Substitutions in a minibinder against the AoiG carrier domain

The binder covered a largely helical surface on the carrier domain of AoiG, a non-reducing polyketide synthase from Aspergillus oryzae. On this surface, two leucines and a tryptophan lay among polar and charged side chains. All structures and outcomes described here were computed rather than measured, and real binding may differ.

Target sequence: PHVEDAWQQVLEMIARELGVDPGQLTEDVNFTDMGVDSLMSLTIIGNFREFLSLDVPWSLFEDCPSVQSLRIYLNMSS

Starting design, a minibinder of 74 residues: STPLDRVMTRAVGAFRRFKVAGGDAEALERIRQEALELKRELKQVRGADPKEVRAVMKFINDLLAVVEARQRAL

Predicted starting complex, target first:
């Protein structure tokens, strides 16, 4: 149950930074196509680490360019 | 925390201060100097994943670029 809660928190945090509705972050979405750049991506990662206690690398969005790839990564990391 | 994590944590803090600095010339210069120091510190980091180092380096360079652009606009 906490995995799905955590995933929703991840999506909501990304959406908040982008200024979009979390529902727009469908599995096939590429983060750079939505406007995530270097400054935004590492701000998001910092927020993940600080507020969600996720131990993710600073290269996260380089390794996980899509919503689907990020979901898979977080499942494999937990 | 690792040395890389400490560099990036400070870099994010500097960017957060940039976002609220507006046209405060002294604040912008302090942020620029901190970003330059972080860049020097990053070059001394050893043993970190090269992908992570590249991501942090790009962040610092992009921060410098936006700070310097705002300074020129004053």

The binder faced the target with its first and third helices. Its Leu4, Met8 and Val56 lay against target Trp58, Met8 and Phe59 met target Leu42, and Phe15, Phe59, Asp62 and Val66 gathered around target Leu39. Binder Asp5, Arg16 and Lys51 formed salt bridges with target Arg49, Glu50 and Asp63, respectively. Each mutant was made from, and compared with, the best design so far, called the parent.

The double substitution K58P/F59R, in the third helix, was predicted to diminish binding greatly. Binder Lys58 had rested against target Ser38 and Phe59 against target Leu39 and Leu42, but the mutant could not be placed reliably on the target. Proline tends to disrupt helices, and arginine would bring a charge to a nonpolar patch, so either change could have been responsible.

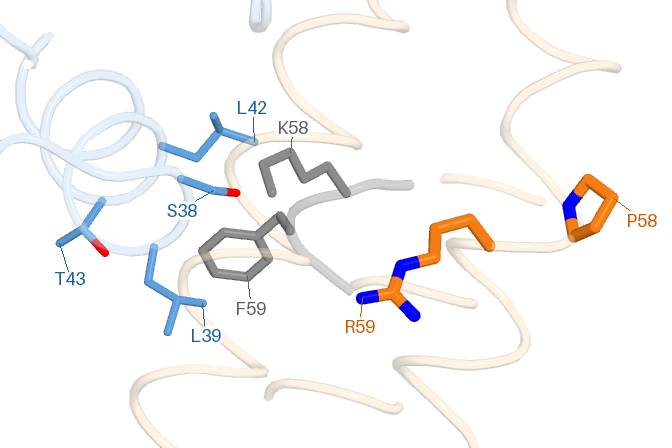
K58P/F59R laid onto the parent's pose near target Ser38, Leu39, Leu42 and Thr43, with old side chains in gray, new ones in orange and target residues in blue. The close-ups each come from a single predicted structure, whose polar contacts are dashed; the text goes by what most predictions agree on, which may be fewer bonds.

E52I, earlier in the same helix, was expected to reduce affinity sharply. Binder Glu52 had touched target Pro57 and formed a hydrogen bond with the backbone of target Trp58. With isoleucine, no dependable complex emerged. A hydrocarbon side chain cannot make that bond, which may have helped fix the binder against this target loop.

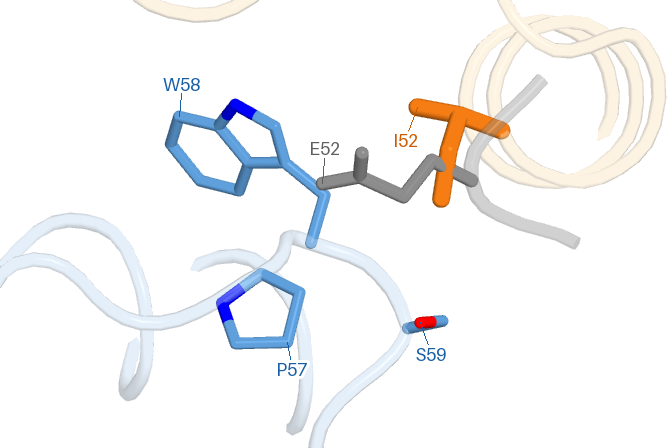
E52I beside target Pro57, Trp58 and Ser59.

In the first helix, F15L was predicted to boost binding. Leucine kept the contact that phenylalanine had made with target Leu39, and elsewhere binder Lys51 gained one with target Ser59. The smaller, still hydrophobic side chain may have let the helices settle more comfortably on the target. This mutant became the parent.

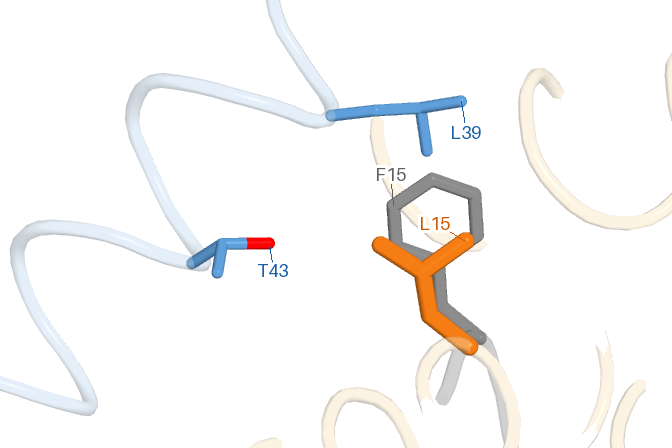
F15L with target Leu39 and Thr43.

T2S left predicted binding essentially unchanged. Position 2 sat in a loop at the start of the binder, where neither threonine nor serine made a lasting contact with the target. Exchanging one small hydroxyl side chain for another probably mattered little there, and the parent kept threonine.

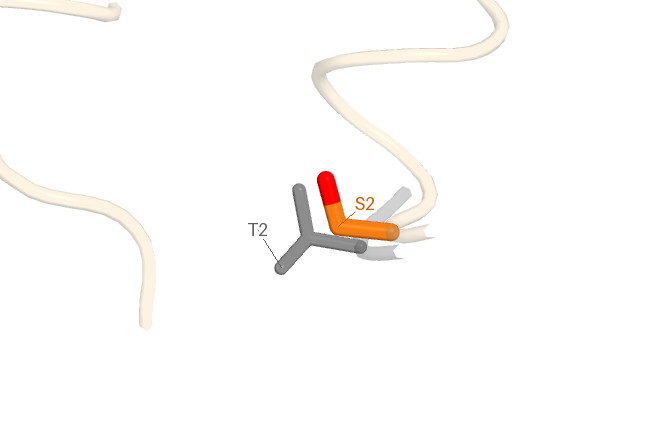
T2S, with no target residue close enough to be drawn.

The charge reversal E52R was expected to reduce affinity severely. In the parent, binder Glu52 lay against target Pro57 and Trp58 and bonded to the latter's backbone, whereas the mutant's position on the target was uncertain. Since isoleucine had fared similarly, the site seemed to call for a hydrogen bond acceptor, which neither replacement side chain offered.

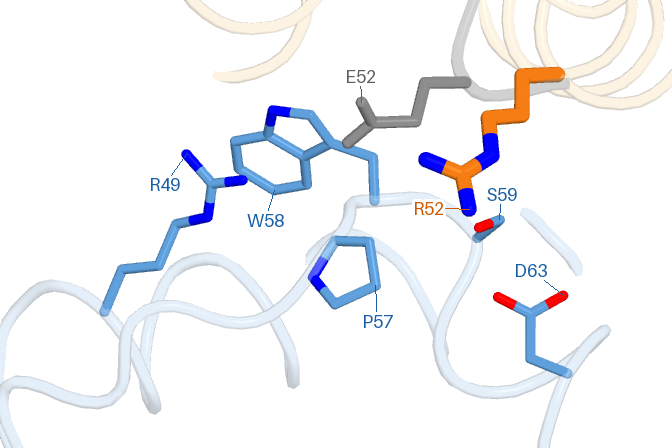
E52R among target Arg49, Pro57, Trp58, Ser59 and Asp63.

With K58A, expected affinity stayed about the same. Alanine only grazed target Ser38, against which the lysine had rested, and binder Lys51 lost its contact with target Ser59. The long side chain thus appeared dispensable, suggesting that K58P/F59R had suffered from something other than the loss of lysine. The substitution was not carried forward.

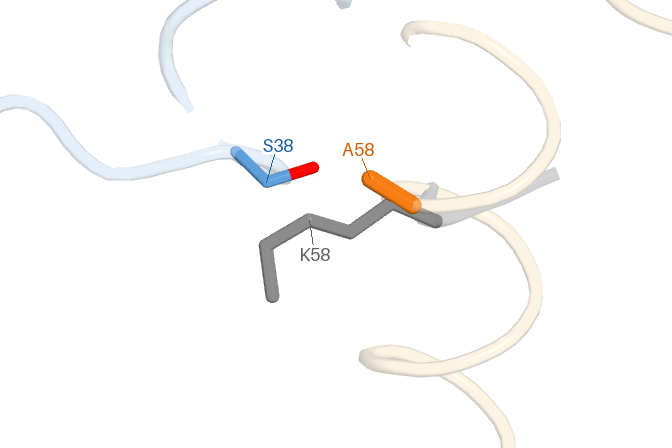
K58A next to target Ser38.

V56L, in the third helix, was predicted to diminish binding substantially. Binder Val56 had sat against target Trp58, but leucine lost that contact and merely brushed target Leu42. Both side chains are hydrophobic, yet leucine is longer and branches farther from the backbone, so its shape probably did not suit the space beside the tryptophan.

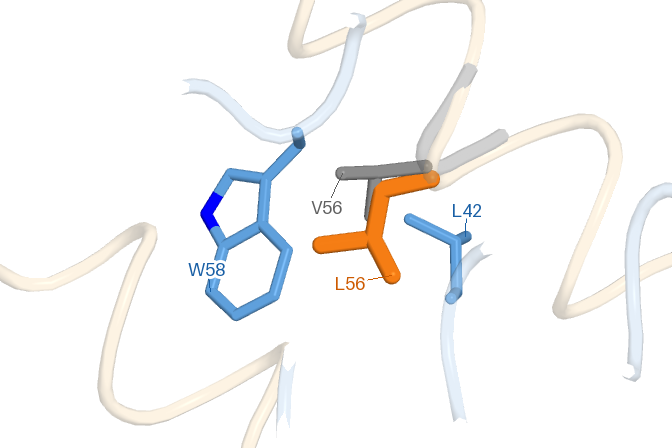
V56L with target Leu42 and Trp58.

Shortening binder Leu15 through L15A was expected to reduce affinity greatly. The contact with target Leu39 gave way to a glancing one with target Thr43, and binder Glu52 no longer rested against target Trp58. Taken with F15L, this suggested a preferred size: phenylalanine was workable, leucine fitted better, and alanine was too short to cover the target leucine.

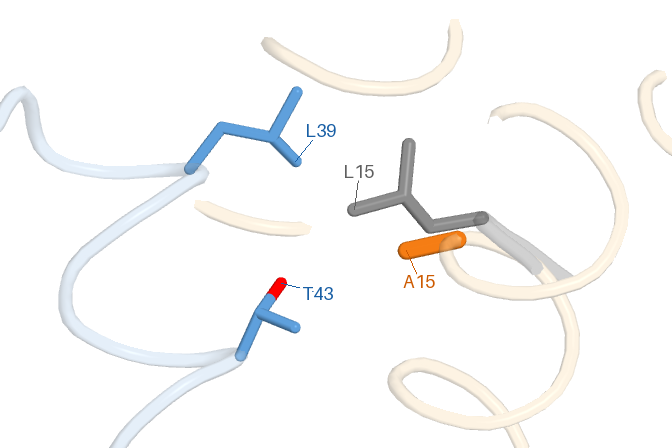
L15A near target Leu39 and Thr43.

Together, the substitutions L36K/V66R were expected to enhance affinity. Binder position 36, in the second helix, had no stable contact with the target as either leucine or lysine. In the third helix, Arg66 preserved valine's contact with target Leu39 and added a salt bridge to target Asp37. Arginine suits such a boundary because its stem is nonpolar and its tip is charged. The bridge was a plausible source of the gain, although neither substitution was tried alone. Both passed into the new parent.

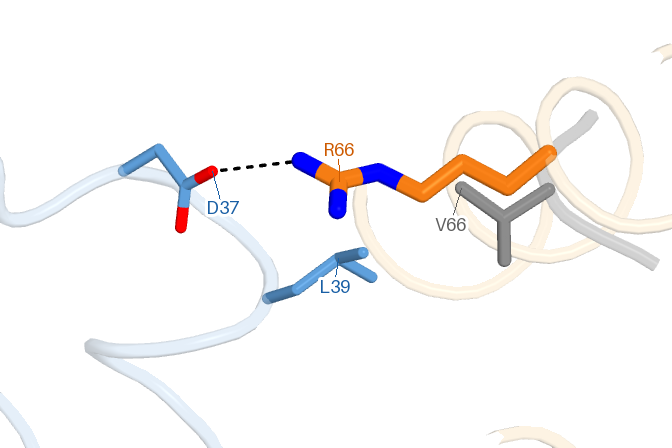
V66R beside target Asp37 and Leu39.

R30E made no appreciable difference to predicted binding. It reversed a charge on the binder's second helix, but neither the arginine nor the glutamate engaged the target consistently, which probably explained the indifference. The parent retained Arg30.

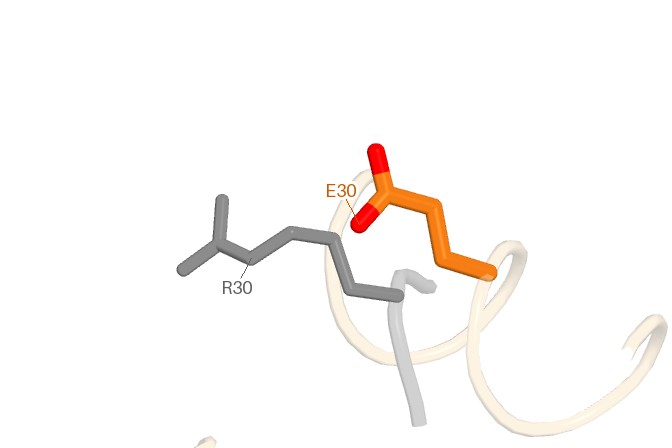
R30E, with no target residue near enough to appear.

Near the start of the first helix, L4H was predicted to diminish binding sharply. Binder Leu4 had lain against target Trp58, and the histidine mutant had no well-defined placement on the target. The more polar, flat imidazole ring was presumably a poor substitute for leucine as a cover for the tryptophan.

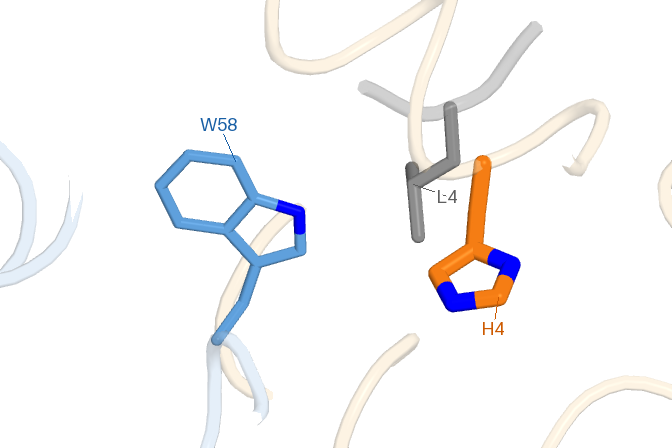
L4H next to target Trp58.

A55F was expected to reduce affinity by a wide margin. Binder Ala55, in the third helix, lay just within reach of target Ser38, Leu42, Trp58, Ser59 and Glu62. Such light contacts can look like a cavity waiting to be filled, but phenylalanine yielded no convincing bound arrangement. The surfaces probably approached too closely there to admit a ring.

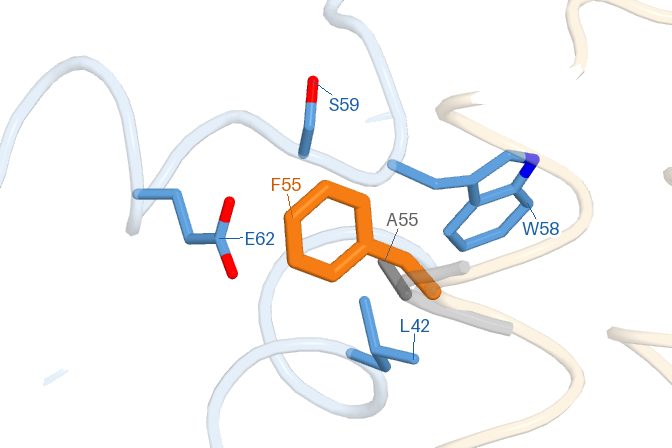
A55F among target Leu42, Trp58, Ser59 and Glu62.

The F59M substitution was predicted to boost binding. Binder Phe59 had contacted target Leu39 and Leu42, with a backbone hydrogen bond to target Ser38. Methionine instead lay along target Ser38, Ser41 and Leu42. The first helix also changed its contacts: binder Val12 gained target Leu42 and Gly46, while binder Met8 lost Leu42. There were apparent costs, as binder Glu52 lost a salt bridge it had been making with target Arg49, and binder Asp5 came near the similarly charged target Asp55. A flexible chain in place of a rigid ring may have allowed a fit that outweighed them. The mutant became the parent.

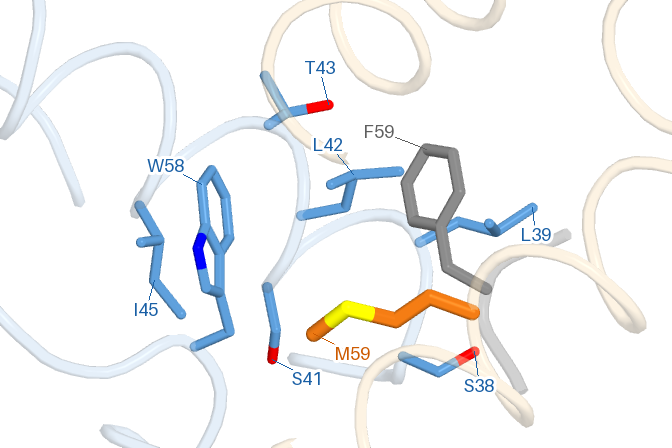
F59M with target Ser38, Leu39, Ser41, Leu42, Thr43, Ile45 and Trp58.

At the same position, M59S was expected to reduce affinity. Serine kept the contact with target Leu42 but lost those with Ser38 and Ser41. Binder Met8 regained target Leu42, binder Lys51 met target Ser59, and the two aspartates moved apart, evidently without making up the difference. Methionine's advantage therefore seemed to lie in filling the space flexibly, and not simply in being smaller than phenylalanine.

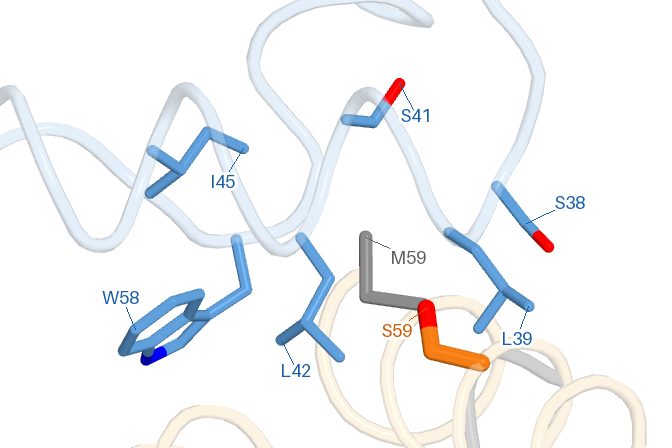
M59S with target Ser38, Leu39, Ser41, Leu42, Ile45 and Trp58.

V12I, in the first helix, was predicted to diminish binding greatly. Binder Val12 had touched target Leu42, Gly46 and Trp58, and isoleucine retained all but the glycine. The changes elsewhere matched those seen with M59S. Glycine lets a neighboring helix come very close, so the extra carbon may have held the surfaces apart, though the contacts alone hardly explained so large an effect.

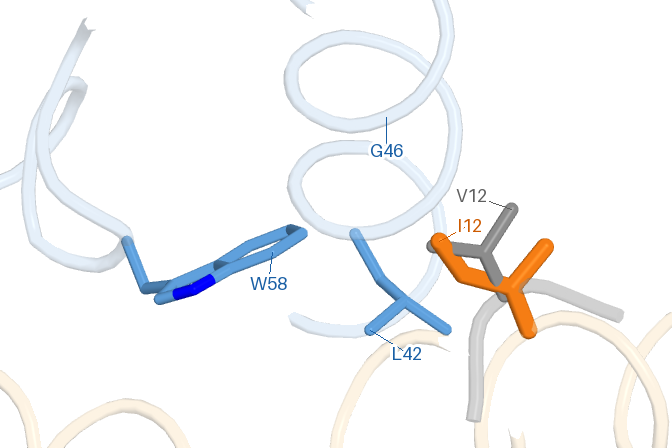
V12I near target Leu42, Gly46 and Trp58.

One helical turn away, M8A was expected to enhance affinity. Binder Met8 had by then been contacting only target Trp58, and alanine maintained that contact. In addition, binder Ala11 reached target Leu42 and binder Lys51 reached target Ser59. Removing bulk that no longer covered the leucine may have let the first helix sit closer. The substitution was carried forward into the parent.

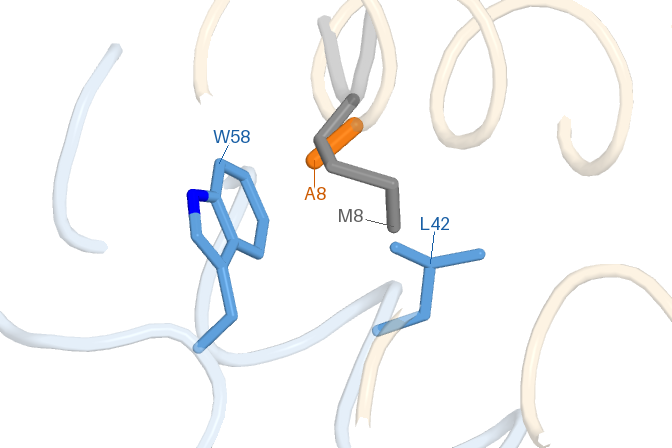
M8A with target Leu42 and Trp58.

For T9V, predicted binding was about level with the parent's. Binder Thr9 had only skimmed target Trp58, whereas valine, similar in shape but nonpolar, made fuller contact. The contacts did not reveal why this brought no clear benefit, and threonine stayed.

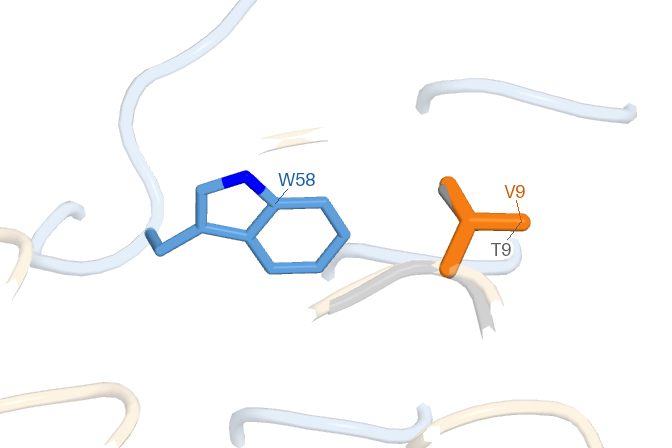
T9V beside target Trp58.

The best design overall carried M8A/F15L/L36K/F59M/V66R. It was predicted to bind far better than the starting design, and its interface was modelled with confidence.

Final sequence: STPLDRVATRAVGALRRFKVAGGDAEALERIRQEAKELKRELKQVRGADPKEVRAVMKMINDLLARVEARQRAL

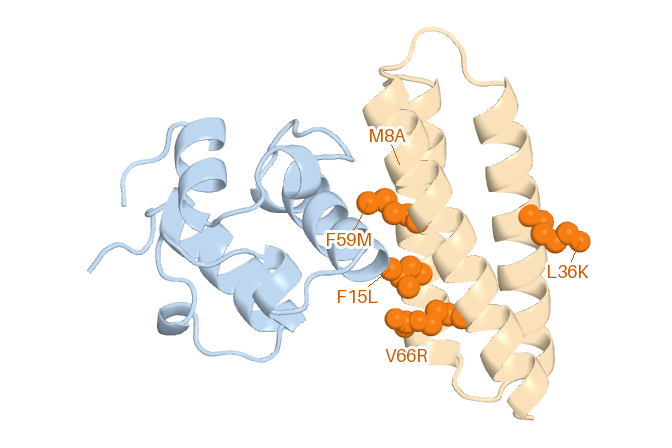
The whole final complex, with the target in pale blue, the binder in pale orange and the side chains that differ from the start as orange spheres.

The predictions favored a binder that covered target Leu39, Leu42 and Trp58 with nonpolar side chains of closely matched size. Around the tryptophan, these were binder Leu4, Ala8, Val12 and Val56, with Val12 also lying over target Gly46. Over the leucines, the preference was for a medium-sized leucine at binder position 15 and a flexible methionine at 59, while position 55 was better left as alanine.

Around this core, the predictions favored keeping binder Glu52, whose hydrogen bond reached the backbone of target Trp58. The best design also paired binder Asp5, Arg16, Lys19, Lys51 and Arg66 with target Arg49, Glu50, Glu17, Asp63 and Asp37, respectively, and bonded binder Asp62 to target Ser38, although none of these pairs was tested in isolation. Binder positions 2, 9, 30 and 58 tolerated the single substitutions tried. The changes to avoid, by these predictions, were added bulk at binder positions 12, 55 and 56, very short side chains at 15 and 59, histidine at 4, a nonpolar or positive residue at 52, and proline at 58 combined with arginine at 59.